# Side-chain replacements in a minibinder against a PilZ domain-containing protein

The target is a PilZ domain-containing protein from Pseudomonadota.

Target sequence: MAAFGSARPVDERGTPRDEVHFRTRAFGPDARPVNLLIVNISALGLMARCDVPYKVGDRLTVTLPVVGVITTEIRWLLGGRIGCELDQAIELADYYDLLAVLLRGR

Starting binder sequence: MTFEEFEEKAMQFAKFYWGNEPDEEELSEMLELTREFIEANPGLTAAQLETLREFAEFMKSKGQLVDEVNELLEEIEELLEEQ

A model of the two together, with the target as the first chain:
Amino acid sequence: MAAFGSARPVDERGTPRDEVHFRTRAFGPDARPVNLLIVNISALGLMARCDVPYKVGDRLTVTLPVVGVITTEIRWLLGGRIGCELDQAIELADYYDLLAVLLRGR
Amino acid sequence: MTFEEFEEKAMQFAKFYWGNEPDEEELSEMLELTREFIEANPGLTAAQLETLREFAEFMKSKGQLVDEVNELLEEIEELLEEQ
């Protein structure tokens, strides 16, 4: 496995993590709405800025274009950002459709 | 190095190793960088210290060098108590 390098990070299936800037709504463990700014995404996970101090293991239901509402689990937090793992990978064709929407600045 | 610069390095580490595993040398280097940053910056705010604690917890989740990461966590927690 390559160590810390300059190459773009990818998951085990070679799906890249892409930098984005997309505001959306999610729902926390108590069904309370929260706004997220998604800053990084792949078919397996996303990173977002989130003002609510969740904990590792908390679950968020996140609204995305193309694929709709997805369920996730928080795997880490750092400086107001959260890393969320998707319960189910986004099908790659759908992922690239999603990415096209997110990168157009919409 | 400023806190913002350190935070960016920590963020890049978390992004790269989320779903991957660093080898022990890579983790040791980041632990050393974190300790050096704390030593060089005695005036860190509680919010900055909390971010450092979060990063140490991320490093602990990798399951290597656990004693060393726990020592770092104890140092950060002690600094937080002094706030």

All structures here are predicted, and every binding outcome is computed from their interfaces rather than measured.

## The loop after helix 1 and the helices facing target W76 and L78

The first mutant carries G19->N, at a binder loop glycine with no consistent target contact. Predicted affinity falls sharply, and the starting design remains the baseline. The mutant cannot be placed reliably on the target, so contacts offer no explanation; the loop may depend on glycine's backbone freedom.

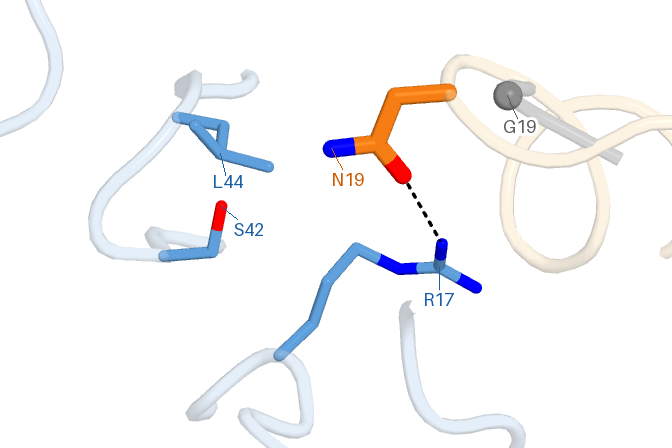
Binder G19->N, with the old residue in gray, the new one in orange, and target R17, S42 and L44 in blue. Here and below, any dashes link polar atoms that lie close in one sampled model; only those that persist from model to model count as bonds in the text.

M11->L changes a helix 1 residue that rests against target M47, W76, L78 and R81. The mutant is a far better predicted binder and becomes the baseline. L11 keeps the contacts with W76, L78 and R81 but loses M47. The gain may come from fit, since leucine is similarly hydrophobic but has less flexibility to lose on binding.

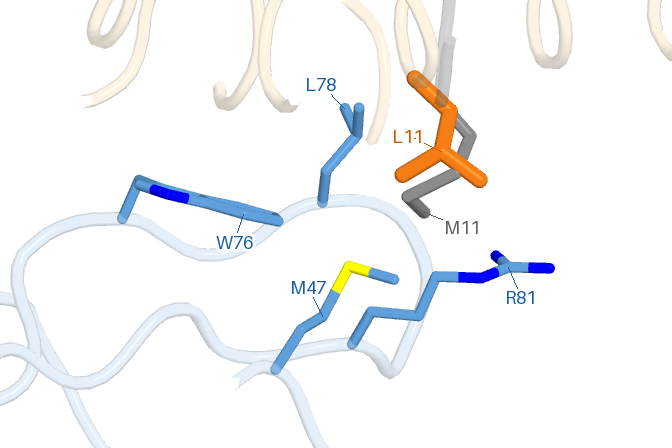
Binder M11->L with target M47, W76, L78 and R81.

In helix 3, E54->V replaces a glutamate that lies against target L77 and L78 and hydrogen-bonds to the backbone of G79. The replacement is predicted to be strongly deleterious. No dependable binding arrangement emerges, plausibly because a valine side chain cannot make that hydrogen bond.

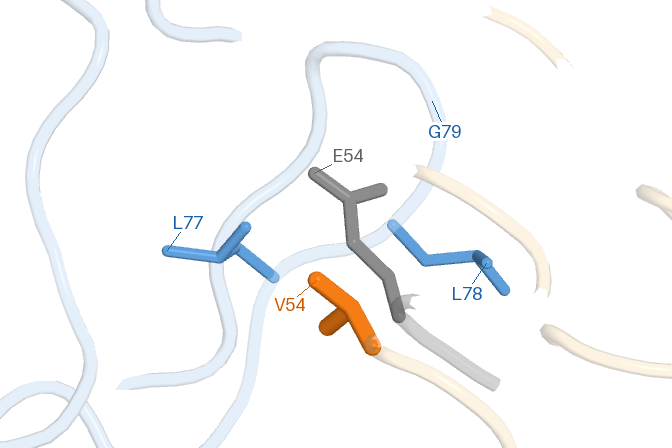
Binder E54->V with target L77, L78 and G79.

G19->T alters the loop glycine, which in this baseline just grazes target V10. Predicted binding is reduced. T19 makes only a marginal contact with target R17, and its branched side chain may restrict the loop.

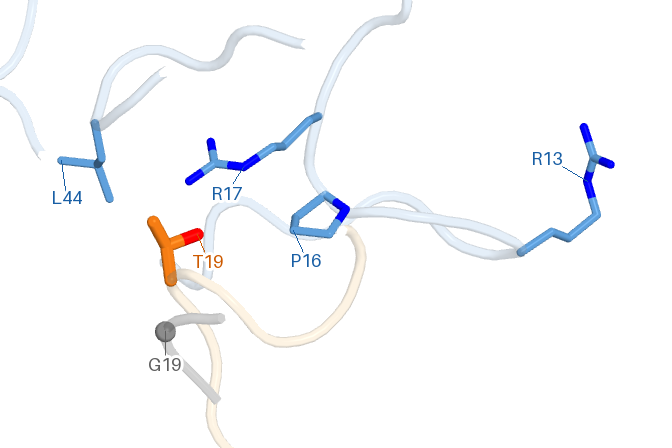
Binder G19->T with target R13, P16, R17 and L44.

L11->E puts a carboxylate in place of the leucine that contacts target W76, L78 and R81. This mutant is a much poorer predicted binder, with no well-defined position on the target. Although R81 could offer a countercharge, burying an acid beside W76 and L78 probably costs too much.

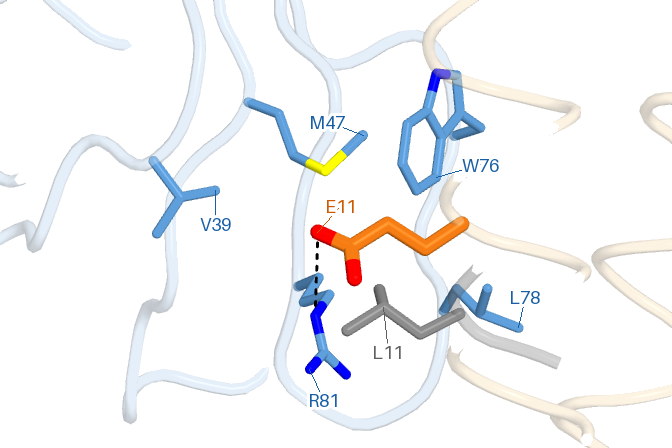
Binder L11->E with target V39, M47, W76, L78 and R81.

F58->D exchanges the helix 3 ring that leans on target W76 for a short acidic side chain. Predicted affinity drops steeply, and the bound arrangement becomes uncertain. Aspartate presumably cannot supply the broad nonpolar surface that suits the indole ring.

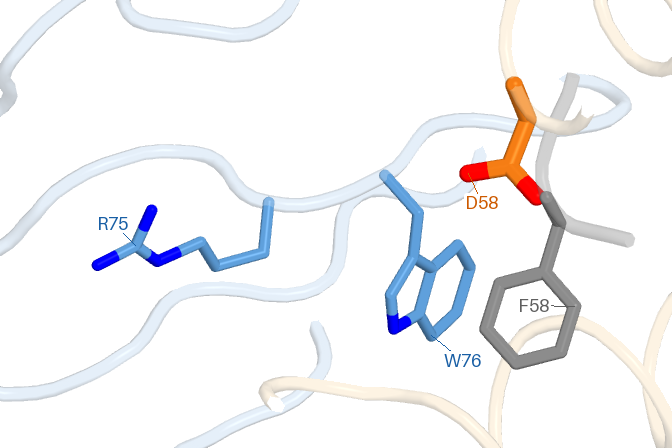
Binder F58->D with target R75 and W76.

## The end of helix 1 and the adjoining loop

G19->V places a branched hydrocarbon at the glycine that brushes target V10. The replacement is expected to reduce affinity. V19 finds no lasting partner. Elsewhere, binder E7 and K15 gain salt bridges to target R81 and E19, respectively, while binder L11 loses target W76. Polar and nonpolar replacements alike are thus disfavored at position 19, suggesting a need for glycine's small size or flexibility.

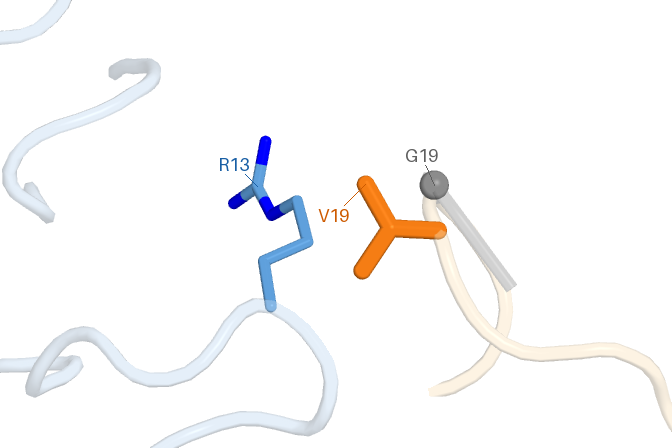
Binder G19->V with target R13.

F16->W enlarges a helix 1 aromatic residue that has no persistent target contact in this baseline. The mutant is a poorer predicted binder. W16 gains a contact with target R8, so the contacts alone do not explain the decline.

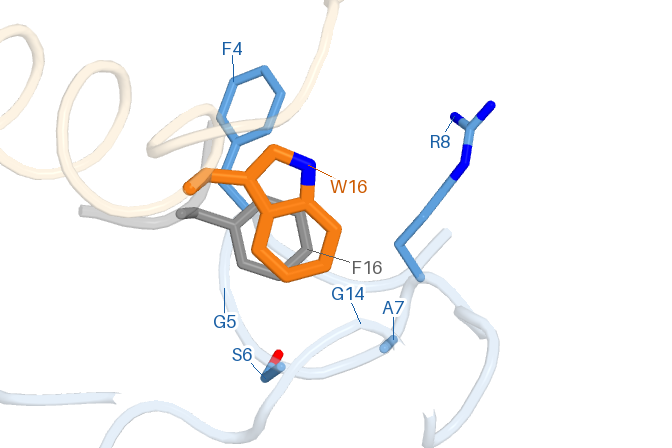
Binder F16->W with target residues including F4, A7 and R8.

N20->Q lengthens a loop amide that lightly touches target V10. Predicted binding is essentially unchanged, and the baseline keeps N20. Q20 has no regular target contact, suggesting that neither amide contributes much.

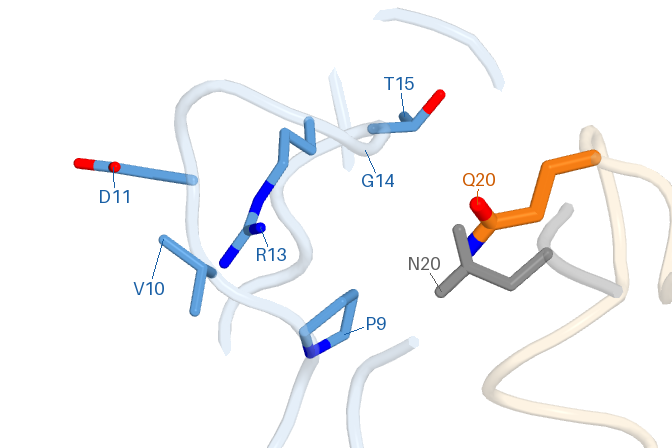
Binder N20->Q with target residues including P9, V10 and D11.

## Helix 3 against target L77, L78 and G79

E54->M substitutes a flexible, nonpolar side chain for the glutamate that contacts target L77 and L78 and bonds to the G79 backbone. Predicted binding is greatly reduced, and no reliable complex is obtained. Methionine has about the reach of glutamate, so length alone appears insufficient.

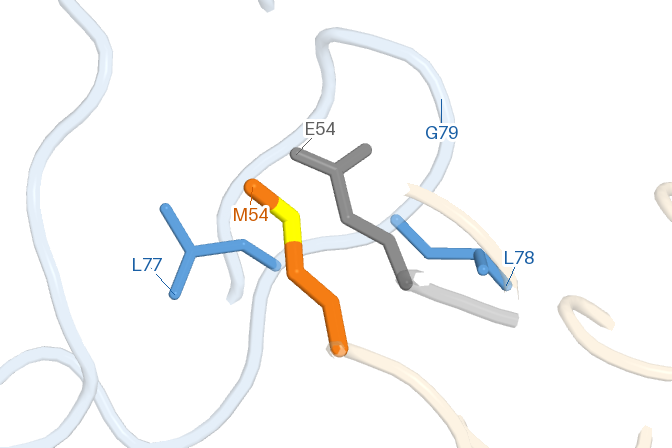
Binder E54->M with target L77, L78 and G79.

F55->Y adds a hydroxyl to a binder ring that sits against target L78. Predicted affinity falls markedly. The mutant's placement is too uncertain to assign contacts; the hydroxyl may crowd a nonpolar space at the interface or within the binder.

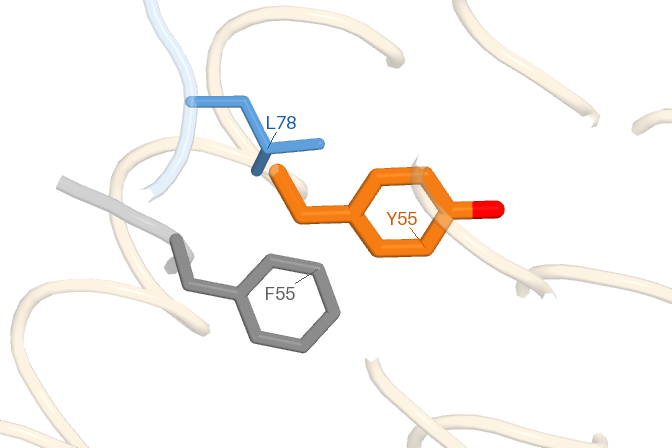
Binder F55->Y with target L78.

E54->A shortens the glutamate facing target L77, L78 and G79 to a methyl group. The mutant is a far poorer predicted binder and has no clear binding mode. Alanine, valine and methionine differ in size, but all lack a carboxylate, which points to the hydrogen bond with G79 as the likely shared loss.

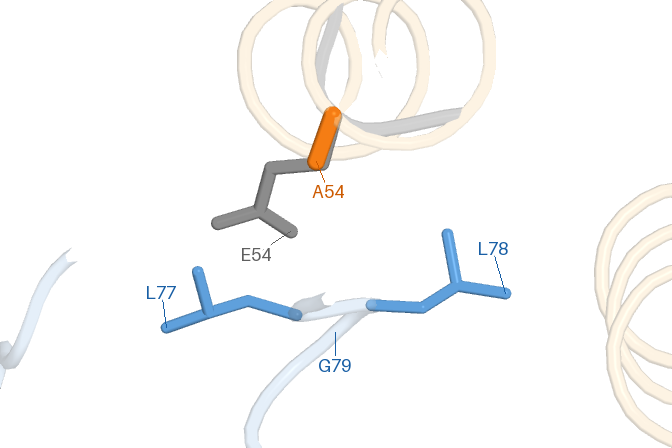
Binder E54->A, laid onto the baseline's pose, with target L77, L78 and G79.

## The binder face around target W76 and L78

K15->L replaces a helix 1 lysine that rests on target M47. Predicted binding is improved, and L15 joins L11 in the baseline. The binder shifts on the target: L15 contacts both M47 and W76, and L11 regains M47. A compact hydrocarbon probably suits this nonpolar patch better than a long, charged side chain.

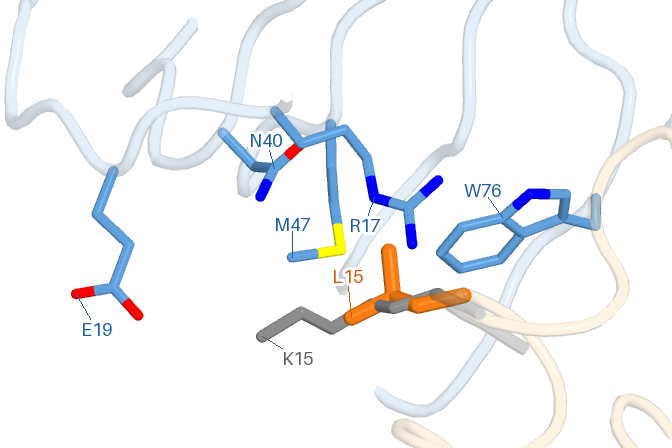
Binder K15->L with target R17, E19, N40, M47 and W76.

A14->I enlarges the neighboring binder alanine, which only skims target L78. Predicted affinity rises, and this replacement is also carried forward. I14 lies against both target W76 and L78, although binder L11 again loses target M47. Isoleucine likely fills space that alanine leaves open.

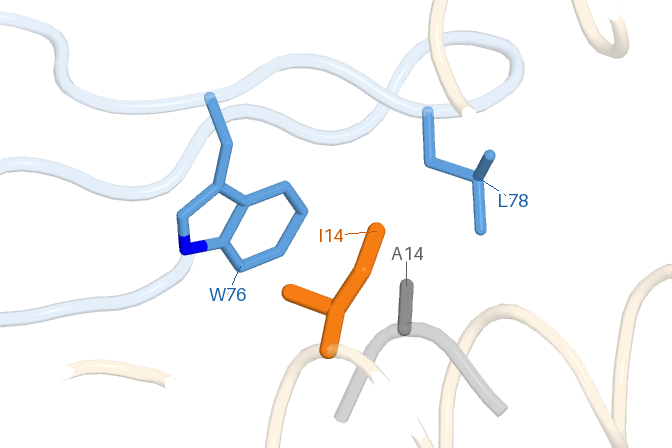
Binder A14->I with target W76 and L78.

Q12->N shortens a helix 1 amide in faint contact with target A7. The replacement is predicted to be neutral and is not retained. N12 makes no sustained target contact, consistent with a peripheral position.

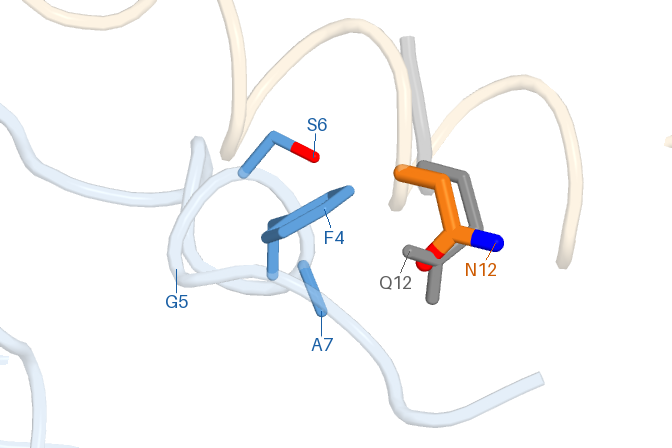
Binder Q12->N with target F4, G5, S6 and A7.

W18->Y changes the loop tryptophan that nestles among target R17, L46, W76, G83 and C84. It is predicted to be deleterious. The binder shifts, with Y18 touching target R75 and W76 and hydrogen-bonding to E85. That bond apparently does not make up for the larger indole's packing.

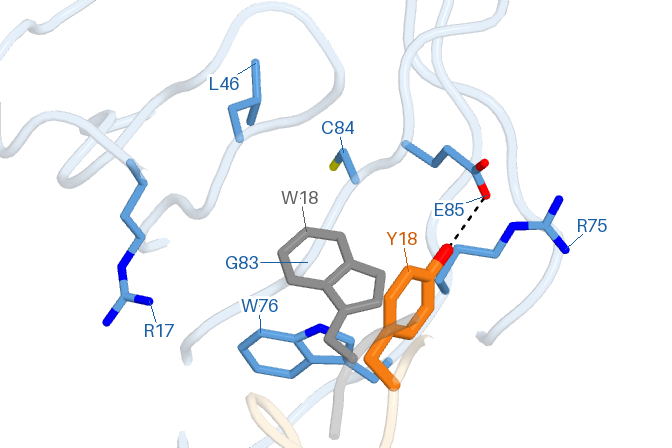
Binder W18->Y with target R17, L46, R75, W76, G83, C84 and E85.

E54->D removes one methylene from the glutamate that meets target L77, L78 and the G79 backbone. Predicted affinity is about the same, and the baseline keeps E54. D54 preserves those contacts, including the hydrogen bond, while binder L11 loses target W76. Set beside the nonpolar replacements, this suggests that the carboxylate matters more than its exact reach.

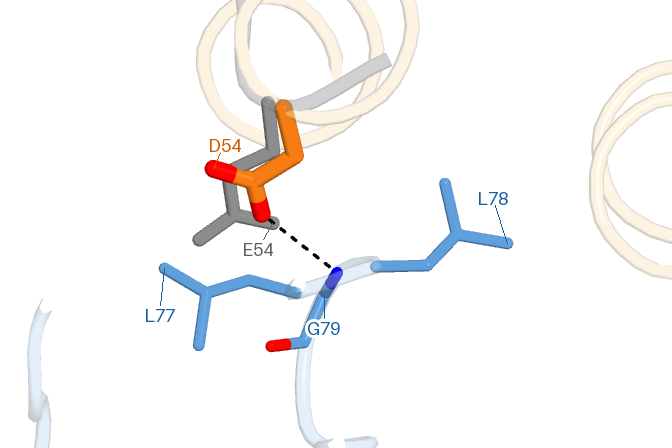
Binder E54->D with target L77, L78 and G79.

## The interface as a whole

The best design combines M11->L, K15->L and A14->I. It is a far better predicted binder than the starting design, and its interface is modelled with confidence.

Final binder sequence: MTFEEFEEKALQFILFYWGNEPDEEELSEMLELTREFIEANPGLTAAQLETLREFAEFMKSKGQLVDEVNELLEEIEELLEEQ

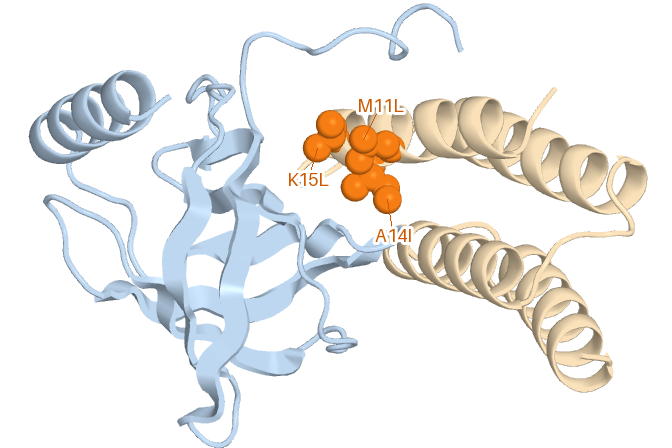
The final complex, with the target in pale blue, the binder in pale orange, and the changed side chains L11, I14 and L15 as orange spheres.

The predictions favor a nonpolar binder face over target M47, W76 and L78. Helix 1 supplies aliphatic side chains: L11 and I14 cover W76 and L78, and L15 meets M47. From helix 3, aromatic F58 also contacts W76. Around this core, binder E7 forms a salt bridge with target R81, and binder A10 and T51 touch target L78, though no mutant tests these positions.

Two other features appear to anchor the binder. One is the large indole of W18, set among target R17, L46, W76, G83 and C84. The other is a carboxylate at binder position 54, either glutamate or aspartate, which hydrogen-bonds to the backbone of target G79.

The predictions argue against acids at binder positions 11 and 58, nonpolar residues at 54, tyrosine at 18 or 55, and tryptophan at 16. They also favor keeping G19 in the loop, even though it makes almost no contact with the target.